Scientist: The site on this DUF6916 domain-containing protein from an unclassified Leifsonia is mostly beta strand, with aromatic and aliphatic side chains lying among acidic ones. How does a helical minibinder cover the greasy parts while accommodating the charges?

The target sequence is MSLTAYERWSAANGADLEAVDGAGTRYRIHLASISDQQTDGAWTTFSVEFRAGTDFPAEQNSYDIVGAGIAEPVFVVPLARDAEGLRLEAVFTQDKEQA

The starting binder is MSEEELRRLKREVREELEDIFEDGLKELEEKAKRAGNNKKFRRQVRNAIRFLRNAFEEILDEVEEEDSEEAIKFLKYRLKGKKKSILNALRRKQ

The two are predicted to dock like this:
């Protein structure tokens, strides 16, 4: 039985990961939290929050994220900047009828 | 920042959110139009529109409640992320 996206990201919660942009630049990020899964009609959705250093771009982009059992392209957006760096978000949405 | 500057910023971000939402609606409506007689996919597109509208309305409420200039500026990205996630989900269905 294969893991769902939610199970994979839940298992990675708390890990340090690597985000690689299209130019090959590598950033260390930390998976700080994962939301509960929510159902909205035909869709299930969850989000994860990353923390990154001050060198991480404060702009939307897609990154290859790797580590802790994760290896996939992810669209990442900035949420906020604080004293420790940049907070980031990724949103995952799936058809409720798909396992 | 002054109260007037805050109101102006919120107005600008609301307008950006409206543009993001309207662009997402146009993309979704085009997908439904191209689906022809595929009733299951057309239903999925209608559900995606509802998902996006709910996200848009929720984020608009957050704009009204937020007092931080930087936080307000970042709220548009929340809608962009949700829009991208639903468009990706629909692409996997085609």

Colleague: Every structure and every change in binding discussed here is computed by a model, and none is measured. The binder presents helices 2 and 3 to the site. Substitutions are always in the binder, and each trial is compared with the baseline, the best design so far.

Scientist: The first trial combines F51R, K84V and A89F. In helix 2, F51 rests against target D40 and T45. In helix 3, K84 lies on target F75, and A89 on W43 and T93.

Colleague: The set is predicted to be neutral, so the baseline stays. R51 forms a salt bridge with target D40, V84 keeps F75, and F89 extends to Q94 and D95. Binder K40, Q44 and N47 lose their contacts, perhaps offsetting the gains.

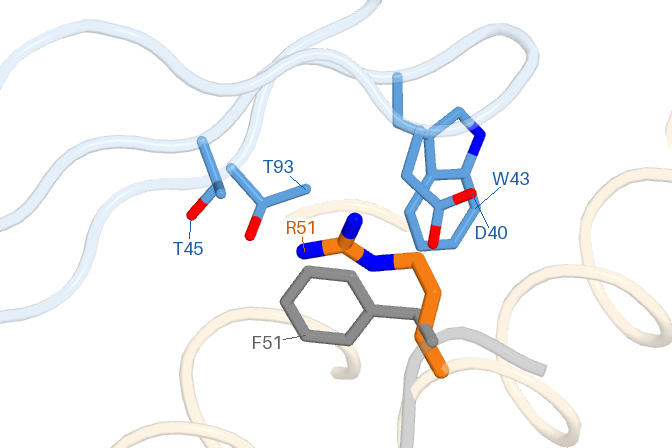
F51R beside target D40, W43 and T45, with the old side chain gray, the new one orange and target residues blue. Only one of the repeated predictions is pictured each time, with dashes for its possible hydrogen bonds; the discussion ignores those that don't recur across predictions.

Scientist: What about F51L alone, replacing that ring on target D40 and T45?

Colleague: It is predicted to bind more weakly and is dropped. L51 touches target D40 and W43 but leaves T45, and binder N47, A48 and K82 lose their packing. A salt bridge gained between binder R50 and target D40 apparently cannot compensate.

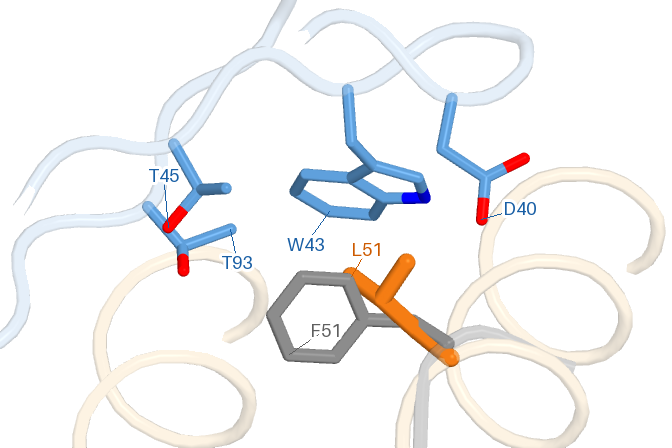
F51L with target D40, W43 and T45.

Scientist: Take G81L, S85L and I86M, all in helix 3. G81 grazes target F75, V77 and V91, S85 meets V91 and hydrogen-bonds to T93, and I86 touches W43.

Colleague: That design is far less likely to bind, by the model, and has no reliable placement on the target. Leucines may be too bulky where the helix runs so close to the sheet, and the serine hydroxyl is gone, but no single cause is isolated.

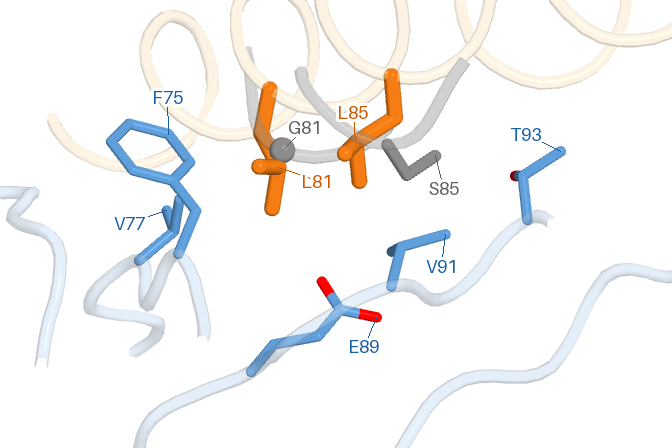
G81L and S85L with target F75, V77, V91 and T93.

Scientist: And F51R with A89V and L90E? F51 covers target D40 and T45, A89 touches W43 and T93, and L90 also leans on W43.

Colleague: Together they are predicted to be strongly deleterious, and the complex cannot be modelled with confidence. R51 keeps a bound arrangement in the first trial, so I suspect L90E, which puts a carboxylate where leucine shelters a tryptophan ring.

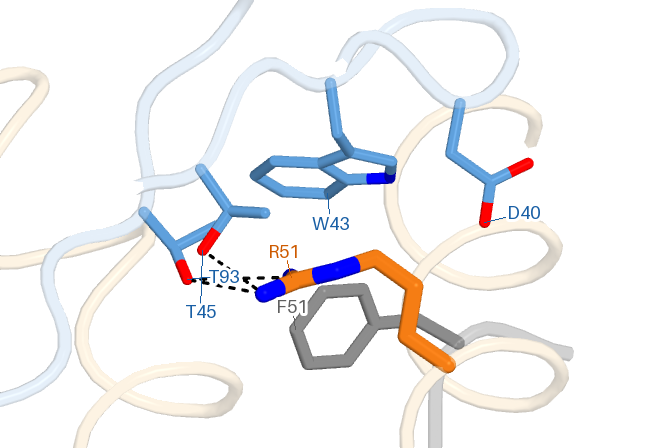
F51R near target D40, W43 and T45.

Scientist: Now F51L comes with A55Y and K80Q. F51 sits on target D40 and T45, A55 in helix 2 has no stable partner, and K80 in helix 3 hydrogen-bonds to Q60.

Colleague: This combination is predicted to bind more tightly and becomes the baseline. L51 lies against target D40 and W43, Y55 brushes T45, and Q80 packs against Q60. Since F51L alone is unfavorable, the gain presumably needs one or both companions. Tyrosine might fill space that the phenylalanine vacates.

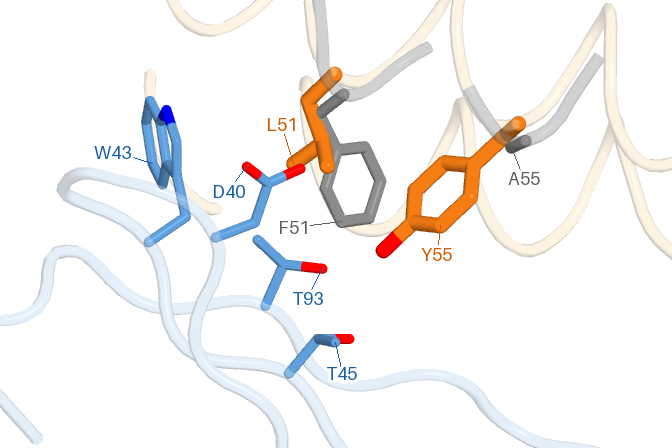
F51L and A55Y with target D40, W43 and T45.

Scientist: K82 in helix 3 now only skims target V91. What does K82R do?

Colleague: It is predicted to be beneficial and is carried forward. R82 packs against target V91 and forms a salt bridge with E89. The charge is unchanged, so the advantage probably lies in arginine's reach and its broad guanidinium group, which pairs well with a carboxylate.

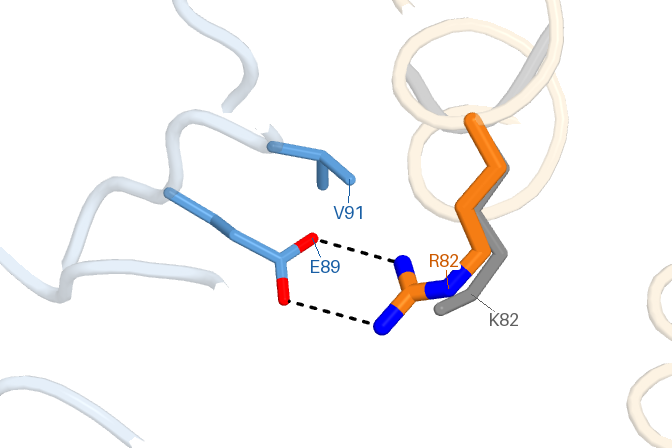
K82R with target E89 and V91.

Scientist: I86 makes only glancing contact with target T93 in this baseline. How does I86A fare?

Colleague: The alanine version is predicted to bind more weakly, so isoleucine stays. A86 has no lasting target contact, and binder R92 loses its hydrogen bond to the T93 backbone. Isoleucine may support the binder's own packing and so help position the helix.

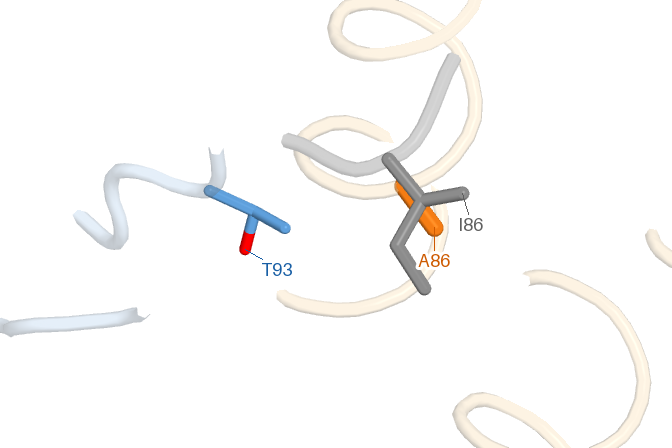
I86A near target T93.

Scientist: Consider Y77E, A89K and K93I in helix 3. Y77 lies across target Q60, V77 and P78, and A89 touches W43 and T93. K93 contacts D95 and hydrogen-bonds to Q98.

Colleague: Binding is much less likely, by the model, and no trustworthy pose emerges. Charges arrive beside nonpolar target side chains, while a positive charge disappears near acidic D95. Any of these mismatches could be responsible.

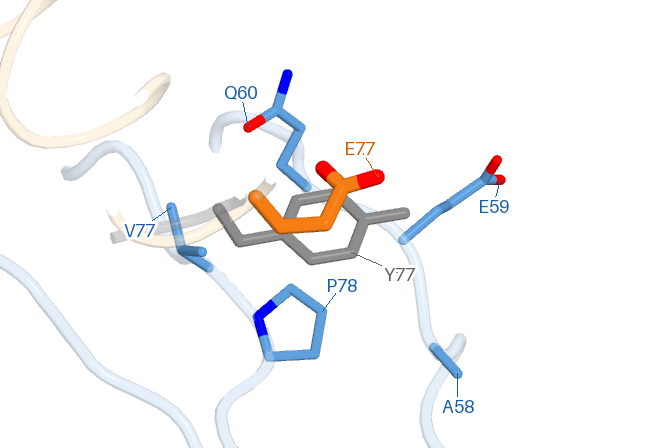
Y77E with target Q60, V77 and P78.

Scientist: What of K40Q, Q44R and F74Y? In helix 2, K40 has no steady partner and Q44 hydrogen-bonds to target D95. In helix 3, F74 covers P78, L79 and A80.

Colleague: The predicted effect is neutral, and none is kept. Q40 just reaches target E97, while R44 forms a salt bridge with D95 and touches Q98. Y74 preserves the phenylalanine's contacts, suggesting that either ring suits this patch.

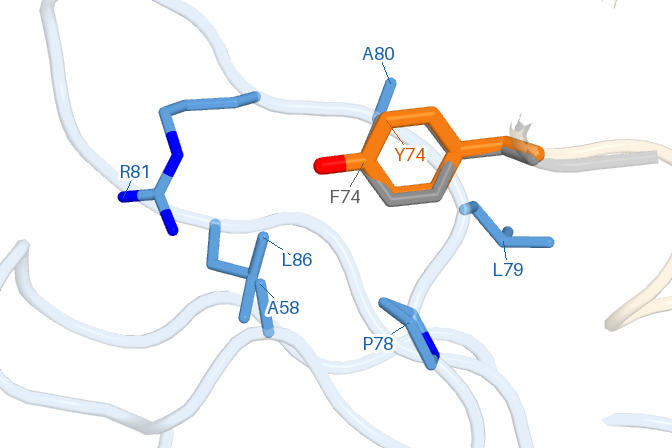
F74Y with target P78, L79 and A80.

Scientist: Then K40R, L51R and F74L. K40 is unengaged, L51 touches target D40 and W43, and F74 spans P78 through A80.

Colleague: This design is predicted to bind far more weakly. R40 finds no partner, although R51 makes a salt bridge with target D40 and hydrogen-bonds to its backbone and to T45. L74 retains only L79. Losing the ring's coverage may outweigh the polar gains, which also carry a cost in displaced water.

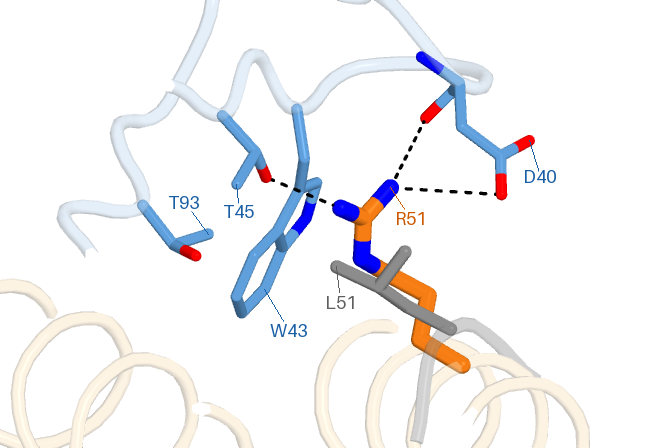
L51R with target D40, W43 and T45.

Scientist: R92, near the end of helix 3, hydrogen-bonds to the backbone of target T93. What happens with R92L?

Colleague: It is predicted to be neutral, leaving the baseline as it is. L92 makes no consistent contact with the target. The lost hydrogen bond seems to be worth little, perhaps because water can replace it at the rim of the site.

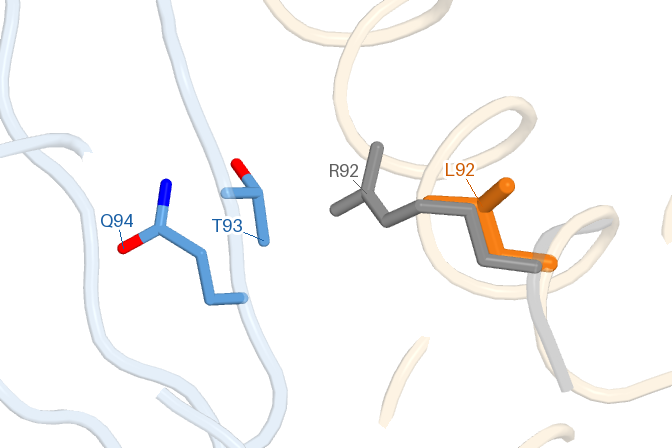
R92L near target T93 and Q94.

Scientist: Suppose F74M, A89Y and R92H come together. F74 covers target P78, L79 and A80, A89 meets W43 and T93, and R92 bonds to the T93 backbone.

Colleague: They are predicted to be deleterious. Y89 hydrogen-bonds to target W43 and D95, but M74 holds only L79, H92 disengages, and binder R78 and L90 lose their packing. Since R92L costs little, suspicion falls on the missing ring at 74 or the bulk at 89.

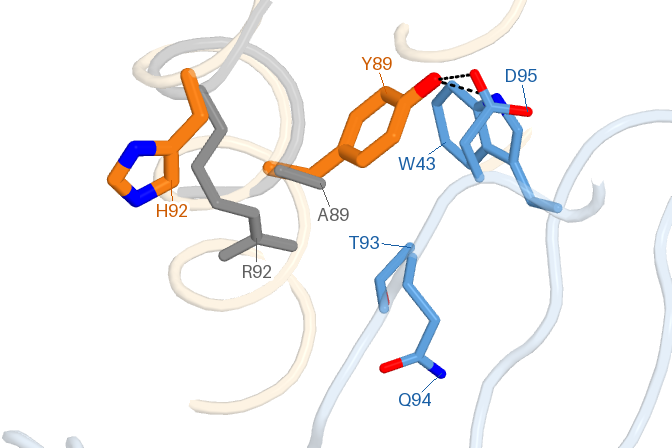
A89Y and R92H with target W43, T93, Q94 and D95.

Scientist: How about Q44W, L51Y and S85T? Q44 hydrogen-bonds to target D95, and L51 touches D40 and W43. S85 sits against V91 and F92 and hydrogen-bonds to T93.

Colleague: The result is much less likely to bind, by the model. W44 moves onto target A42 and W43, Y51 lies on W43 and T45, and T85 hydrogen-bonds to the V91 backbone instead of T93. Contacts remain plentiful and do not explain so large a drop, though crowding is possible.

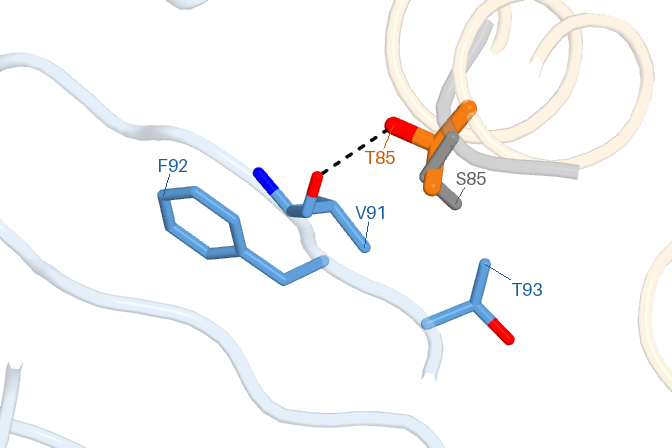
S85T with target V91, F92 and T93.

Scientist: G81 lies just within reach of target F75, V77 and V91. What does G81A give?

Colleague: It is predicted to bind more tightly, making it the new baseline. The methyl group settles against target V77 and V91, and binder Q44 gains contact with W43. Alanine probably fills a small hydrophobic gap while stabilizing the helix. The earlier leucine may overfill that gap, though it comes with other substitutions.

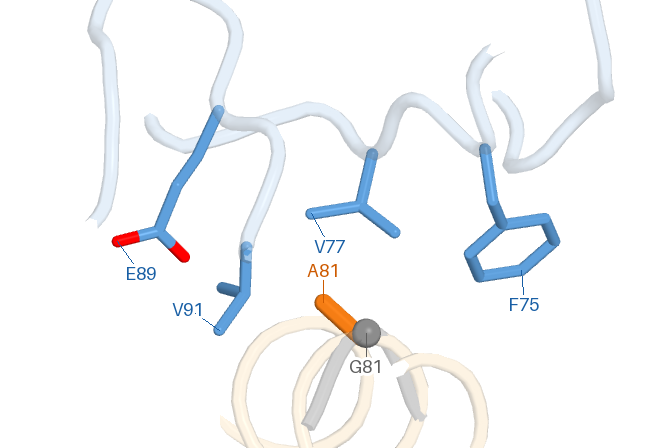
G81A with target F75, V77 and V91.

Scientist: Q44 now packs against target W43, shares a backbone hydrogen bond with it, and hydrogen-bonds to D95. And Q44L?

Colleague: That substitution is predicted to be neutral and is not adopted. L44 keeps both interactions with target W43 and gives up D95. This suggests that the glutamine's polar tip is dispensable.

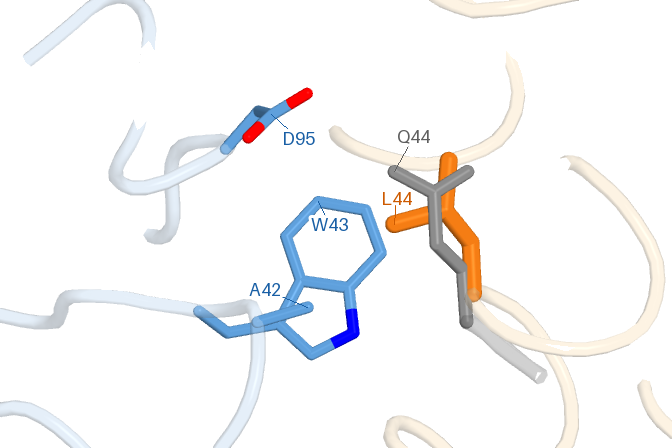
Q44L with target A42, W43 and D95.

Scientist: D61 in helix 2 has no regular contact with the target. What follows from D61K?

Colleague: It is predicted to be deleterious, so aspartate remains. K61 is also out of contact, yet binder Q44 loses its packing on target W43, and N47 lets go of A42. No direct contact explains this. Reversing the charge may disturb the binder's own helices.

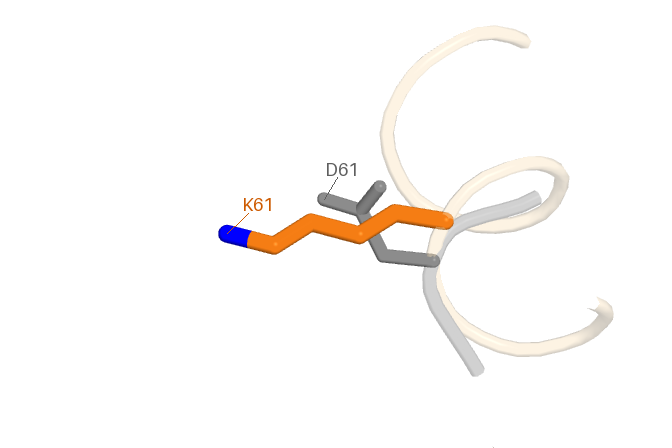
D61K, with no target residue close enough to be drawn.

Scientist: Take N47M, I86Q and A89V. N47 in helix 2 touches target A42 and hydrogen-bonds to its backbone. I86 grazes T93, and A89 meets W43 and T93.

Colleague: The design is predicted to bind more weakly and is set aside. M47 shifts to target D40 and W43, Q86 touches W43, and V89 adds Q94. Backbone hydrogen bonds involving target A42 and W43 disappear. Their loss, or a polar residue at 86, could explain the decline.

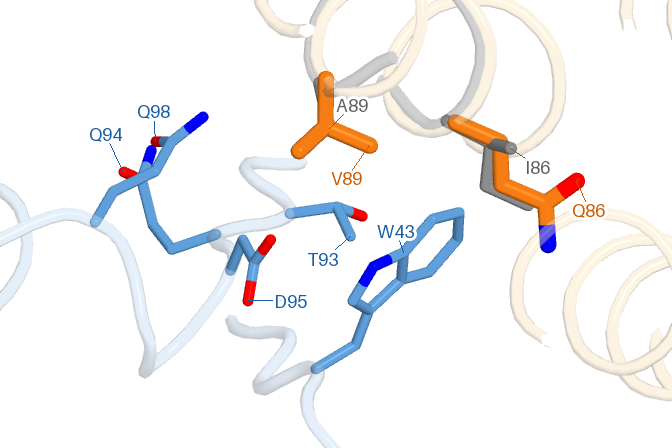
A89V and I86Q with target W43, T93 and Q94.

Scientist: Which design comes out best overall?

Colleague: The one carrying F51L, A55Y, K80Q, G81A and K82R. It is predicted to bind far more tightly than the start, with a confidently modelled interface.

Its sequence is MSEEELRRLKREVREELEDIFEDGLKELEEKAKRAGNNKKFRRQVRNAIRLLRNYFEEILDEVEEEDSEEAIKFLKYRLQARKKSILNALRRKQ

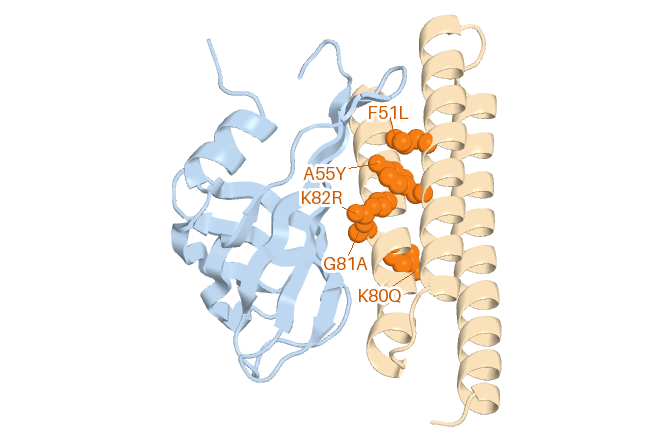
The final complex, with the target pale blue, the binder pale orange and side chains that differ from the start as orange spheres.

Scientist: So what does this target want from a binder?

Colleague: The predictions favor an interface carried mainly by helix 3. The clearest preferences are alanine at 81 against target V77 and V91, arginine at 82 beside E89, and isoleucine over alanine at 86. Grouped substitutions suggest, less firmly, aromatic rings at 74 and 77 over the strand around target P78, serine at 85 by T93, and A89 and L90 against W43.

On helix 2, they favor keeping N47 by target A42 and D61 away from the interface, while L51 pays off only in the company of Y55 and Q80. Positions 44 and 92 tolerate leucine. They argue against bulk where helix 3 hugs the sheet, charges on its nonpolar contacts, and trading aromatic coverage for extra polar bonds.